Interviewer: What surface does this binder cover?

Designer: A patch of helices and loops on an SMI1/KNR4 family protein from Capnocytophaga, where aromatic and other nonpolar side chains lie beside an acidic stretch. The structures and binding effects are all predictions from computer models, not measurements.

Interviewer: The target sequence is: MEIDKNYIEEKMVTLPNGLGKSSNRVQNEWITSKEEKFGIVLPDEYKWFVQHYDFIVLWGEPTKTIFPIELQDEADQDIFNTYFWNLELDETNKDRLFFLESEIGSFFFEIKNGIASDEVYFCESPDDEYSLYAPTFFSFLEKEISHYYSEQA

The starting 71-residue minibinder is: SDSEDYYRALALAQKFEREYRRAGGKPVLSEEEAEELYEFLERAKSSIEGDPYYYSFIEEVLEMIEEQRRQ

The predicted pose of the binder on its target:
């Protein structure tokens, strides 16, 4: 089954806590100006999600989102700020756009030629080999939300 | 706008929380700065009210500011 916007909307309604505000808080202009400034194009499904929900809490951590550009250097939860912080820690992170960092490991989009992948990858630690976790961001959300429900049952 | 106030409040709260913890819970703001941050975060709570994760975080930061002020 294809995971689309309607499926994500249905699932997000059922979550009890840990949601960002719905509606258009993240502005398209913030996204496009940062994509241009940093030379990295974000996946379409991720951009849709941050514009509609901002973030979701998974494994006790909020997913990274997009802050206004004037707050770039101070915004811990901004996906680009996270990228540059991780790049400063280790150059091997230059191709990894992390959007969720948790105690079980980190989830990221792979950057190739300035384009972040549709695929979601996972690594347990910075030195570990990474693996394909989900073919798309929405598929990643479906897997994680389904896991959440399973633990809640 | 409310969106920009929301994100500014989060950024300032996260910055204070990080600096305060890094200092081992010792003061990192002047009395005037702590008062200003406290009042800004209190006003911003209305823009955060529908977001229980960050509302709870802001409440924690407000308590940290008060903890600093009692020193």
């Amino acid at each position: 089954m294809e995971i689309d916007k309607n499926y994500i909307e249905e699932k997000m309604v059922t979550l009890p806590n840990g949601l960002g505000k719905s509606s258009n808080r993240v502005q398209n202009e913030w996204i496009t100006s940062k994509e241009e400034k940093f030379g990295i194009v974000l996946p379409d499904e991720y951009k849709w999600f941050v514009q509609h929900y901002d973030f979701i809490v998974l494994w006790g951590e909020p997913t990274k989102t997009i802050f206004p550009i004037e707050l770039q250097d101070e915004a811990d939860q901004d996906i680009f700020n996270t990228y540059f912080w991780n790049l400063e820690l280790d150059e091997t992170n230059k191709d990894r756009l992390f959007f969720l960092e948790s105690e079980i490991g980190s989830f990221f989009f792979e950057i190739k030629n300035g384009i972040a992948s549709d695929e979601v990858y996972f690594c347990e630690s910075p030195d570990d080999e990474y693996s394909l976790y989900a073919p798309t961001f929405f598929s990643f959300l479906e897997k994680e939300i389904s896991h959440y429900y399973s633990e809640q049952a | 706008s409310d969106s920009e106030d929301y994100y500014r409040a989060l950024a300032l709260a996260q910055k204070f929380e990080r600096e305060y913890r890094r200092a081992g819970g010792k003061p990192v703001l002047s009395e005037e700065e702590a008062e200003e941050l406290y009042e800004f975060l209190e006003r911003a709570k209305s823009s955060i009210e529908g977001d229980p994760y960050y509302y709870s975080f802001i409440e924690e930061v407000l308590e940290m500011i008060e903890e600093q002020r009692r020193q």

The first step puts glycine in place of Tyr7 and tyrosine in place of Leu12, both in binder helix 1. Tyr7 packs against target Trp30, Phe67 and Pro68 and hydrogen-bonds to Asp54, while Leu12 grazes Glu74. What happens to affinity?

Designer: Predicted affinity falls sharply, and no reliable pose emerges. Glycine removes a large ring and tends to loosen helices, though the two replacements can't be separated here.

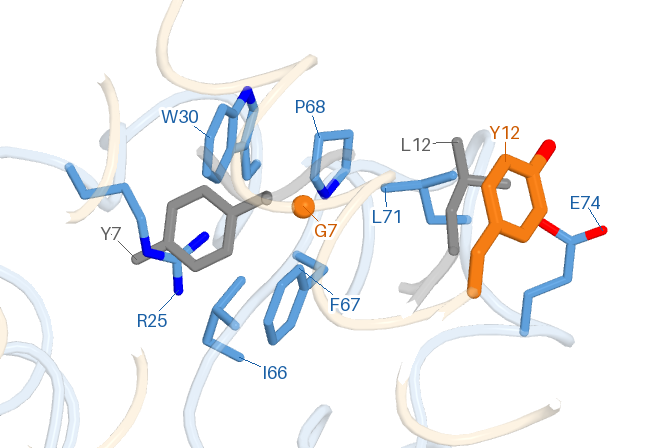
Glycine in place of Tyr7 and tyrosine in place of Leu12 near target Trp30, Phe67 and Glu74, with old side chains gray, new ones orange and target residues blue. These views use one predicted model apiece and draw its polar contacts as dashes; the text goes by what most predictions agree on, which may be fewer bonds.

Interviewer: Take glycine in place of Arg8, which brushes target Leu71, with serine in place of Ala11, which rests on target Glu74. Would that improve on the current lead?

Designer: No, a large predicted setback, with the binder's placement uncertain. Both residues favor helices less than the originals, which may contribute.

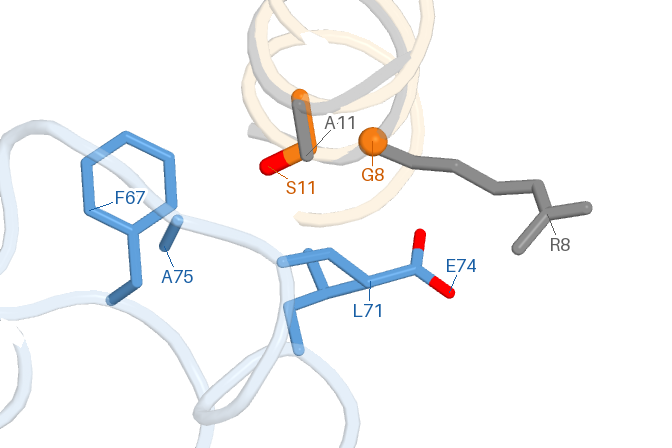
Glycine in place of Arg8 and serine in place of Ala11, overlaid on the earlier pose near target Leu71 and Glu74.

Interviewer: In binder helix 3, Tyr53 lies against target Phe55, Val57 and Pro62. Does glutamate in place of Tyr53 retain, exceed or fall short of the lead's binding?

Designer: It falls far short in the prediction and finds no convincing pose. A charge probably suits those nonpolar neighbors poorly.

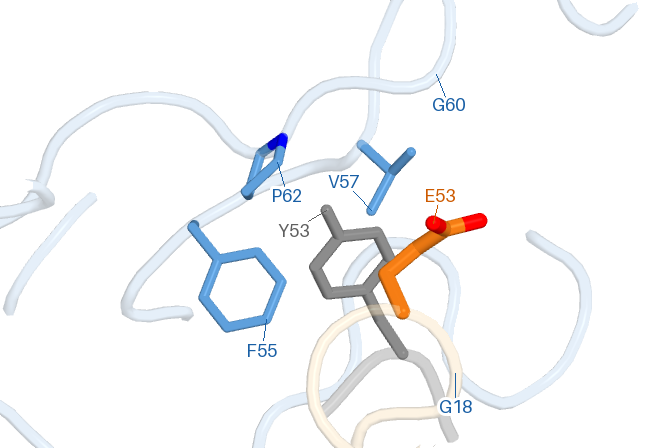
Glutamate in place of Tyr53, near target Phe55, Val57 and Pro62.

Interviewer: Would phenylalanine in place of Tyr53, at that same patch, bind better or worse?

Designer: Neither, by prediction. The ring still covers target Val57 and Pro62, though not Phe55, so the hydroxyl seems dispensable.

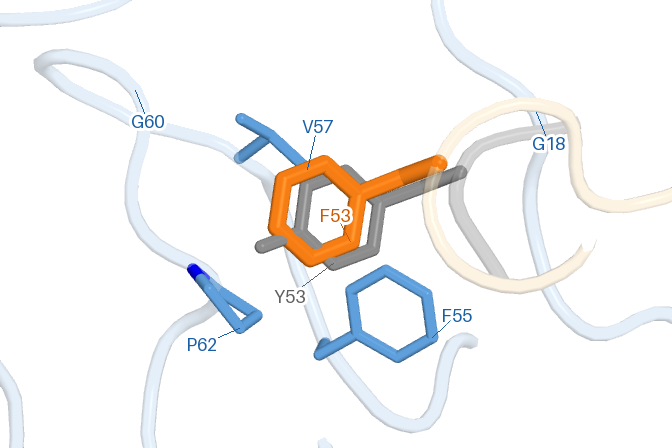
Phenylalanine in place of Tyr53, near target Val57 and Pro62.

Interviewer: Asp51, in a binder loop, leans on target Phe55. With serine in place of Asp51, is the binder less sticky?

Designer: No, it's modelled as about equally sticky. Serine keeps that contact, and binder Ala11 reaches target Leu71. The charge appears unnecessary.

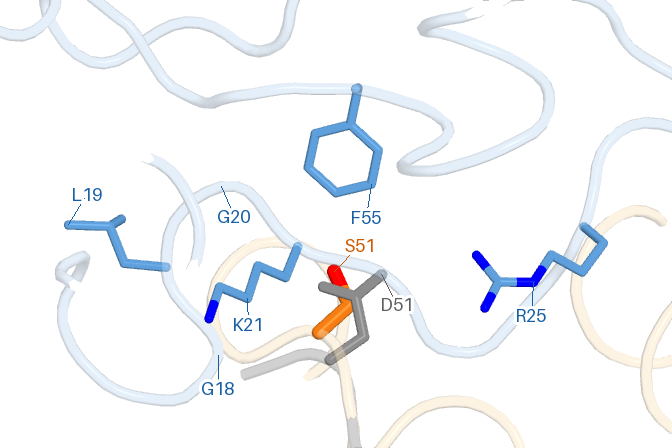
Serine in place of Asp51, near target Lys21 and Phe55.

Interviewer: And affinity with alanine in place of Asp51, against the same ring?

Designer: Predicted affinity holds steady. Alanine touches target Phe55, binder Tyr6 meets target Lys21, and binder Ala11 meets Phe67 and Leu71. A small side chain seems sufficient.

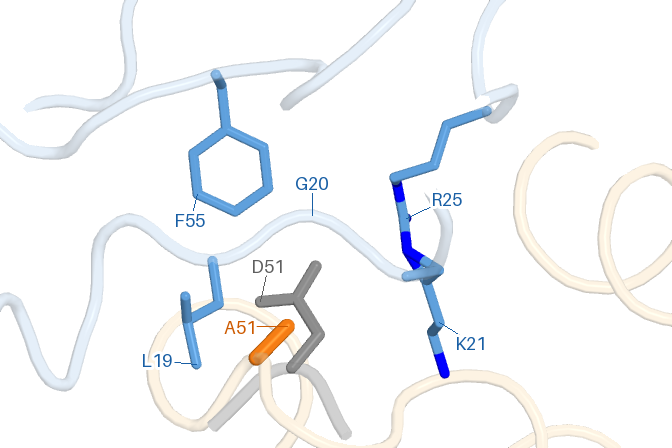
Alanine in place of Asp51, near target Lys21 and Phe55.

Interviewer: Would leucine in place of Asp51 be an improvement, together with arginine in place of Tyr6, which skims target Asp54 and Phe55?

Designer: No, a major predicted setback, without a dependable pose. Leucine might crowd the loop, or arginine might be repelled by target Lys21 and Arg25.

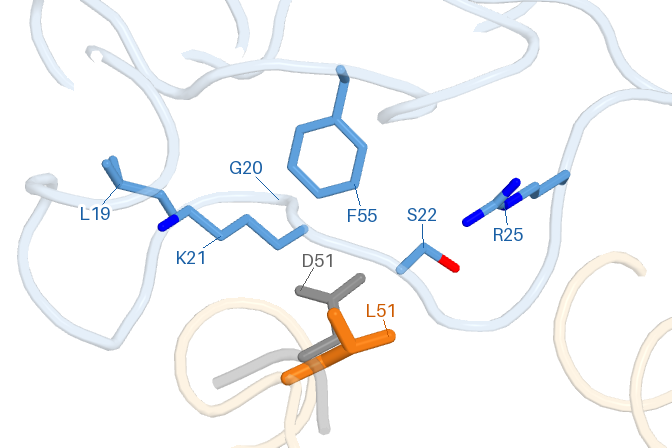
Leucine in place of Asp51, near target Lys21, Arg25 and Phe55.

Interviewer: Pro52, in binder helix 3, touches target Asn17. How does glutamate in place of Pro52 compare?

Designer: It roughly retains the predicted binding. Glutamate only grazes target Asn17 and Gly18, suggesting a tolerant edge position.

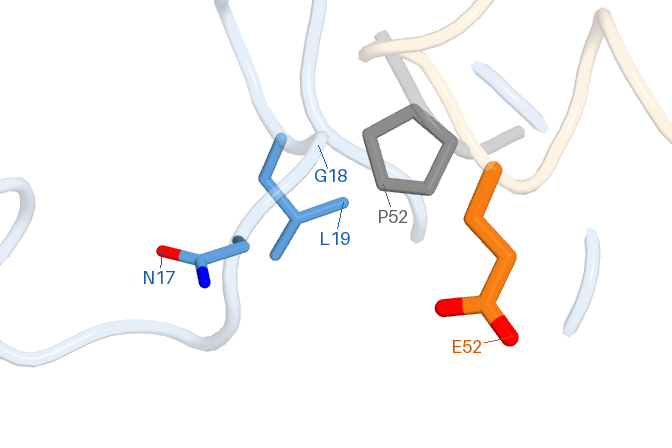
Glutamate in place of Pro52, near target Asn17 and Gly18.

Interviewer: Gln14, in binder helix 1, rests against target Asp76. Is serine in place of Gln14 better or worse?

Designer: Better in the prediction, so this becomes the current lead. Serine hydrogen-bonds to target Gln77, as does the backbone of binder Leu10, and binder Ala11 packs against target Ala75. The shorter side chain may let the helix settle closer.

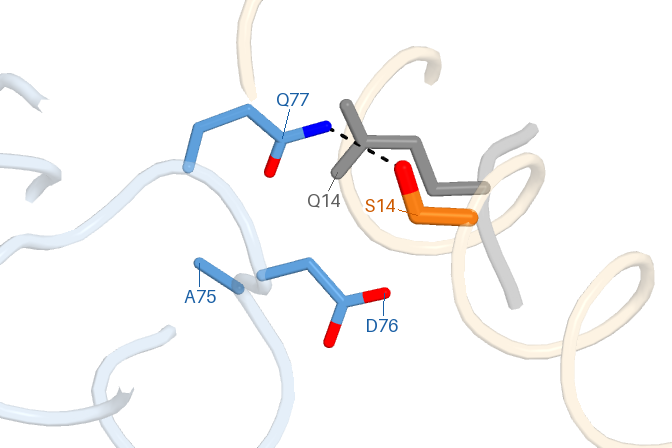
Serine in place of Gln14, near target Asp76 and Gln77.

Interviewer: Besides that bond, binder Leu10 contacts target Phe67, while Ser47 in binder helix 2 brushes target Asn24. Do threonine in place of Leu10 and threonine in place of Ser47 make it less sticky?

Designer: Yes, less sticky as modelled. Thr10 hardly reaches target Phe67, and Thr47 has no lasting contact. Lost packing is plausible, but either replacement could be responsible.

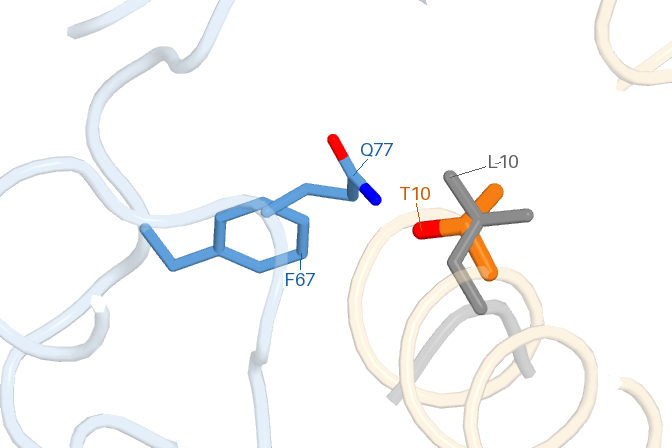
Threonine in place of Leu10, near target Phe67 and Gln77.

Interviewer: What does asparagine in place of Leu10 do alone?

Designer: Predicted affinity drops steeply. Asparagine still touches target Phe67, but the backbone bond to Gln77 is gone. Leucine's greasy, helix-favoring side chain probably fits better.

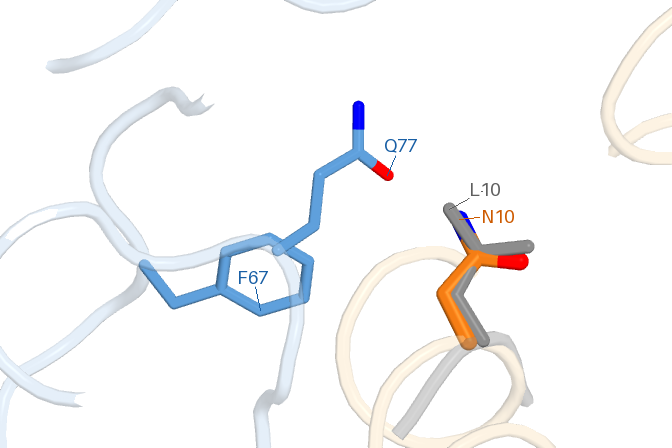
Asparagine in place of Leu10, near target Phe67 and Gln77.

Interviewer: Tyr54, in binder helix 3, now lies against target Phe55, Pro62 and Gln77. Would glutamine in place of Tyr54 improve things?

Designer: No, a large predicted setback. Glutamine keeps target Phe55 and hydrogen-bonds to Gln77, but loses Pro62, and binder Leu10 loses its backbone bond. A polar contact apparently can't substitute for the ring.

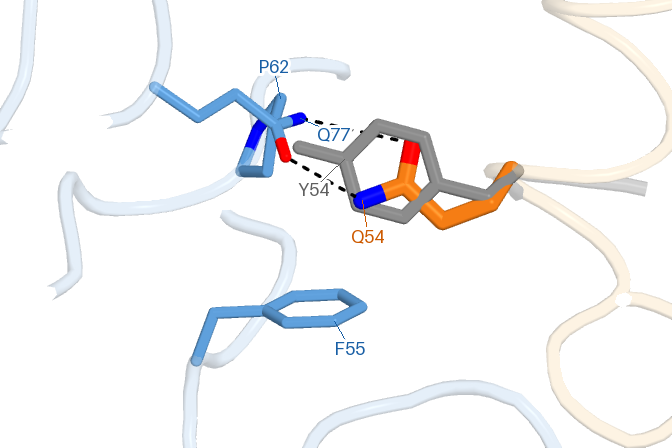
Glutamine in place of Tyr54, near target Phe55, Pro62 and Gln77.

Interviewer: Binder Tyr7 now touches target Asn24, Trp30, Phe67 and Pro68, and binder Ala11 touches Leu71 and Ala75. How do phenylalanine in place of Tyr7 and aspartate in place of Ala11 compare with the lead?

Designer: They fall far short of its predicted binding, with no trustworthy pose. I suspect aspartate, a charge in a snug spot near target Glu74, but the missing hydroxyl could matter too.

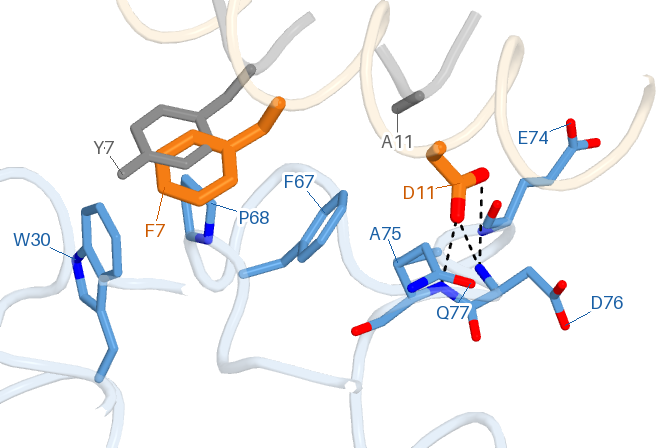
Phenylalanine in place of Tyr7 and aspartate in place of Ala11, near target Trp30, Phe67 and Glu74.

Interviewer: Is methionine in place of Tyr54 better or worse?

Designer: Worse, by prediction. It keeps target Phe55 and Pro62, and binder Arg18 gains target Trp85, but both position 54 and the Leu10 backbone lose target Gln77. Nonpolar bulk seems to replace the ring only partly.

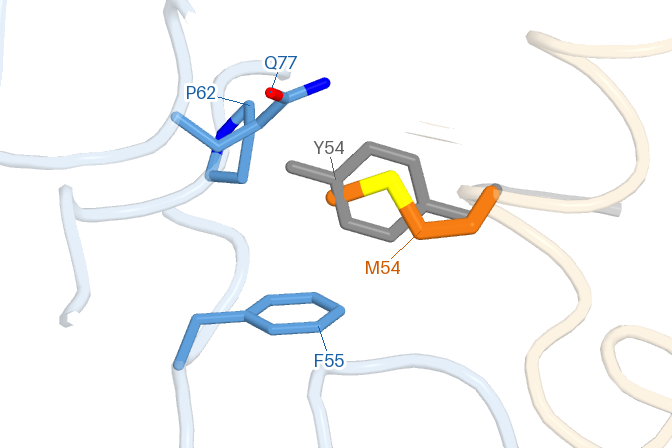
Methionine in place of Tyr54, near target Phe55, Pro62 and Gln77.

Interviewer: In binder helix 1, Ser3 grazes target Asn24 and Leu12 grazes target Glu74. With threonine in place of Ser3 and tyrosine in place of Leu12, is it less sticky?

Designer: No, it's predicted to be stickier, and both carry forward with Ser14. Thr3 makes no steady contact, while Tyr12 covers target Leu71 and Glu74. Binder Ser14 hydrogen-bonds to the Glu74 backbone, binder Arg18 meets target Trp85, and binder Glu17 nears target Asp76. The added ring may help, though it isn't tested alone. This also points to Gly7 as the trouble in the first step.

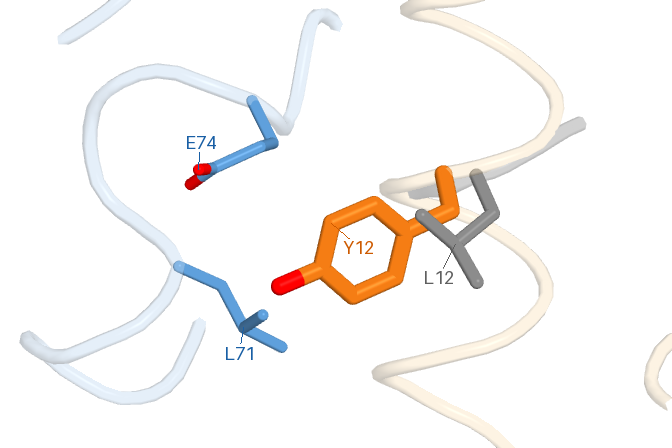
Tyrosine in place of Leu12, near target Leu71 and Glu74.

Interviewer: In binder helix 3, Tyr53 covers target Val57 and Pro62, and Phe57 skims target Gln77. What about affinity with arginine in place of Tyr53 and methionine in place of Phe57?

Designer: Predicted affinity falls heavily, and the binder shifts. Arg53 moves to target Leu19 and Phe55, hydrogen-bonding to the backbone of the target's Tyr53 and Phe55. Met57 holds no contact. Binder Tyr54 bonds to target Asp54, but binder Leu10, Tyr12 and Ser14 each lose a contact. A charge at 53 may again be at fault, though methionine could contribute.

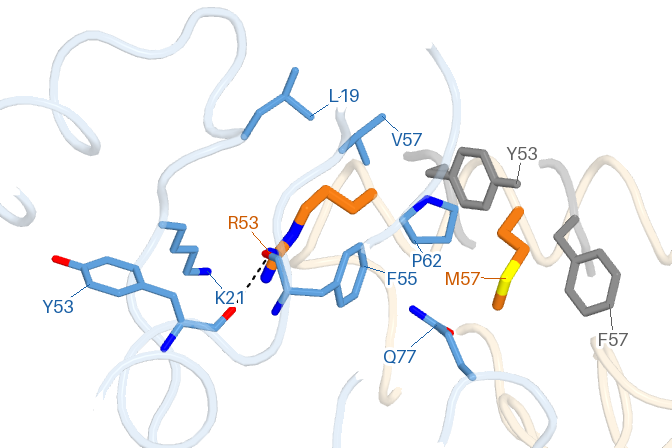
Arginine in place of Tyr53 and methionine in place of Phe57, near target Leu19, Phe55, Val57 and Gln77.

Interviewer: Glu17, in binder helix 1, sits near the similarly charged target Asp76. Would asparagine in place of Glu17 be an improvement?

Designer: No, the prediction is a lateral change. Asparagine has no stable contact, and binder Arg18 trades target Trp85 for a hydrogen bond to the Glu74 backbone. Any repulsion was probably minor.

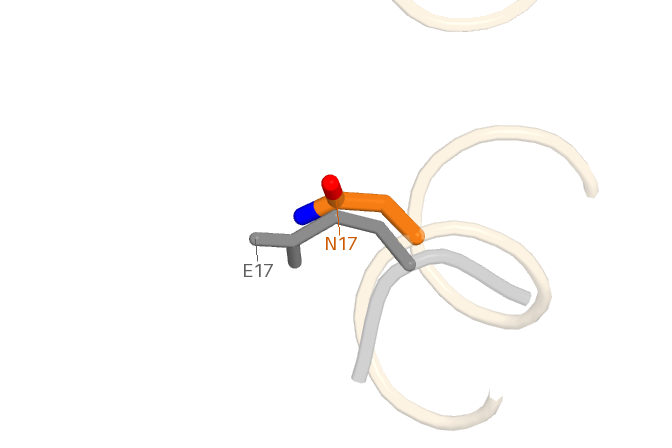
Asparagine in place of Glu17, with no target residue close enough to draw.

Interviewer: Binder Ala11 nestles among target Phe67, Leu71, Glu74 and Ala75, and binder Asp51 brushes target Lys21 and Phe55. How do proline in place of Ala11 and glutamate in place of Asp51 compare?

Designer: They fall far short of the lead's predicted binding, and the pose changes. Proline keeps the same neighbors, while glutamate has no steady partner. Proline may distort the helix, but its effect isn't isolated.

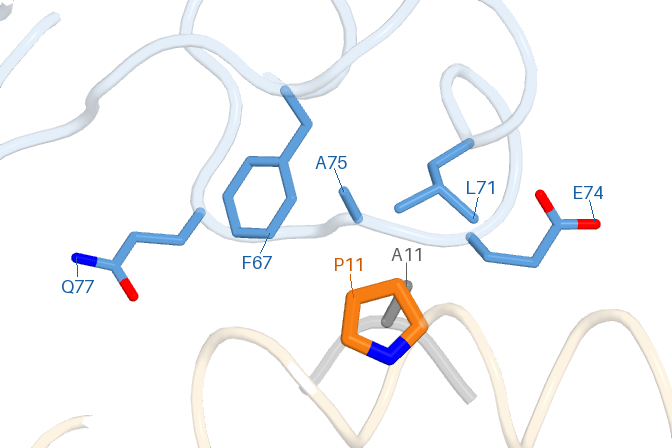
Proline in place of Ala11, near target Phe67, Leu71, Glu74 and Ala75.

Interviewer: Which design comes out best overall?

Designer: The one carrying Thr3, Tyr12 and Ser14. It's predicted to bind far better than the start, with a confidently modelled interface. Its sequence is: SDTEDYYRALAYASKFEREYRRAGGKPVLSEEEAEELYEFLERAKSSIEGDPYYYSFIEEVLEMIEEQRRQ

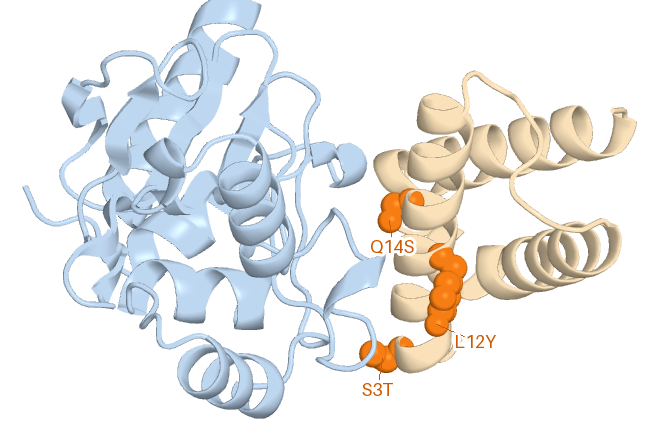
The final complex, with the target pale blue, the binder pale orange and the changed side chains as orange spheres.

Interviewer: So what does this target want from a binder?

Designer: The predictions favor a helix with Tyr7 against target Trp30, Phe67 and Pro68, a nonpolar Leu10 on Phe67, and a small Ala11, although 7 and 11 are only tested in paired replacements. Along the target's acidic stretch, they favor a short, hydrogen-bonding Ser14 and probably a ring at 12, with binder Arg18 forming a salt bridge to target Asp76.

In binder helix 3, they favor an aromatic ring at 53 over target Val57 and Pro62, and tyrosine at 54 across target Phe55, Pro62 and Gln77. Binder positions 17 and 52 tolerate the replacements tried, and 51 accepts small residues. They argue against charge at 53, polar residues at 10 and losing the ring at 54, and, less certainly, against glycine, proline or aspartate on the binding face of helix 1.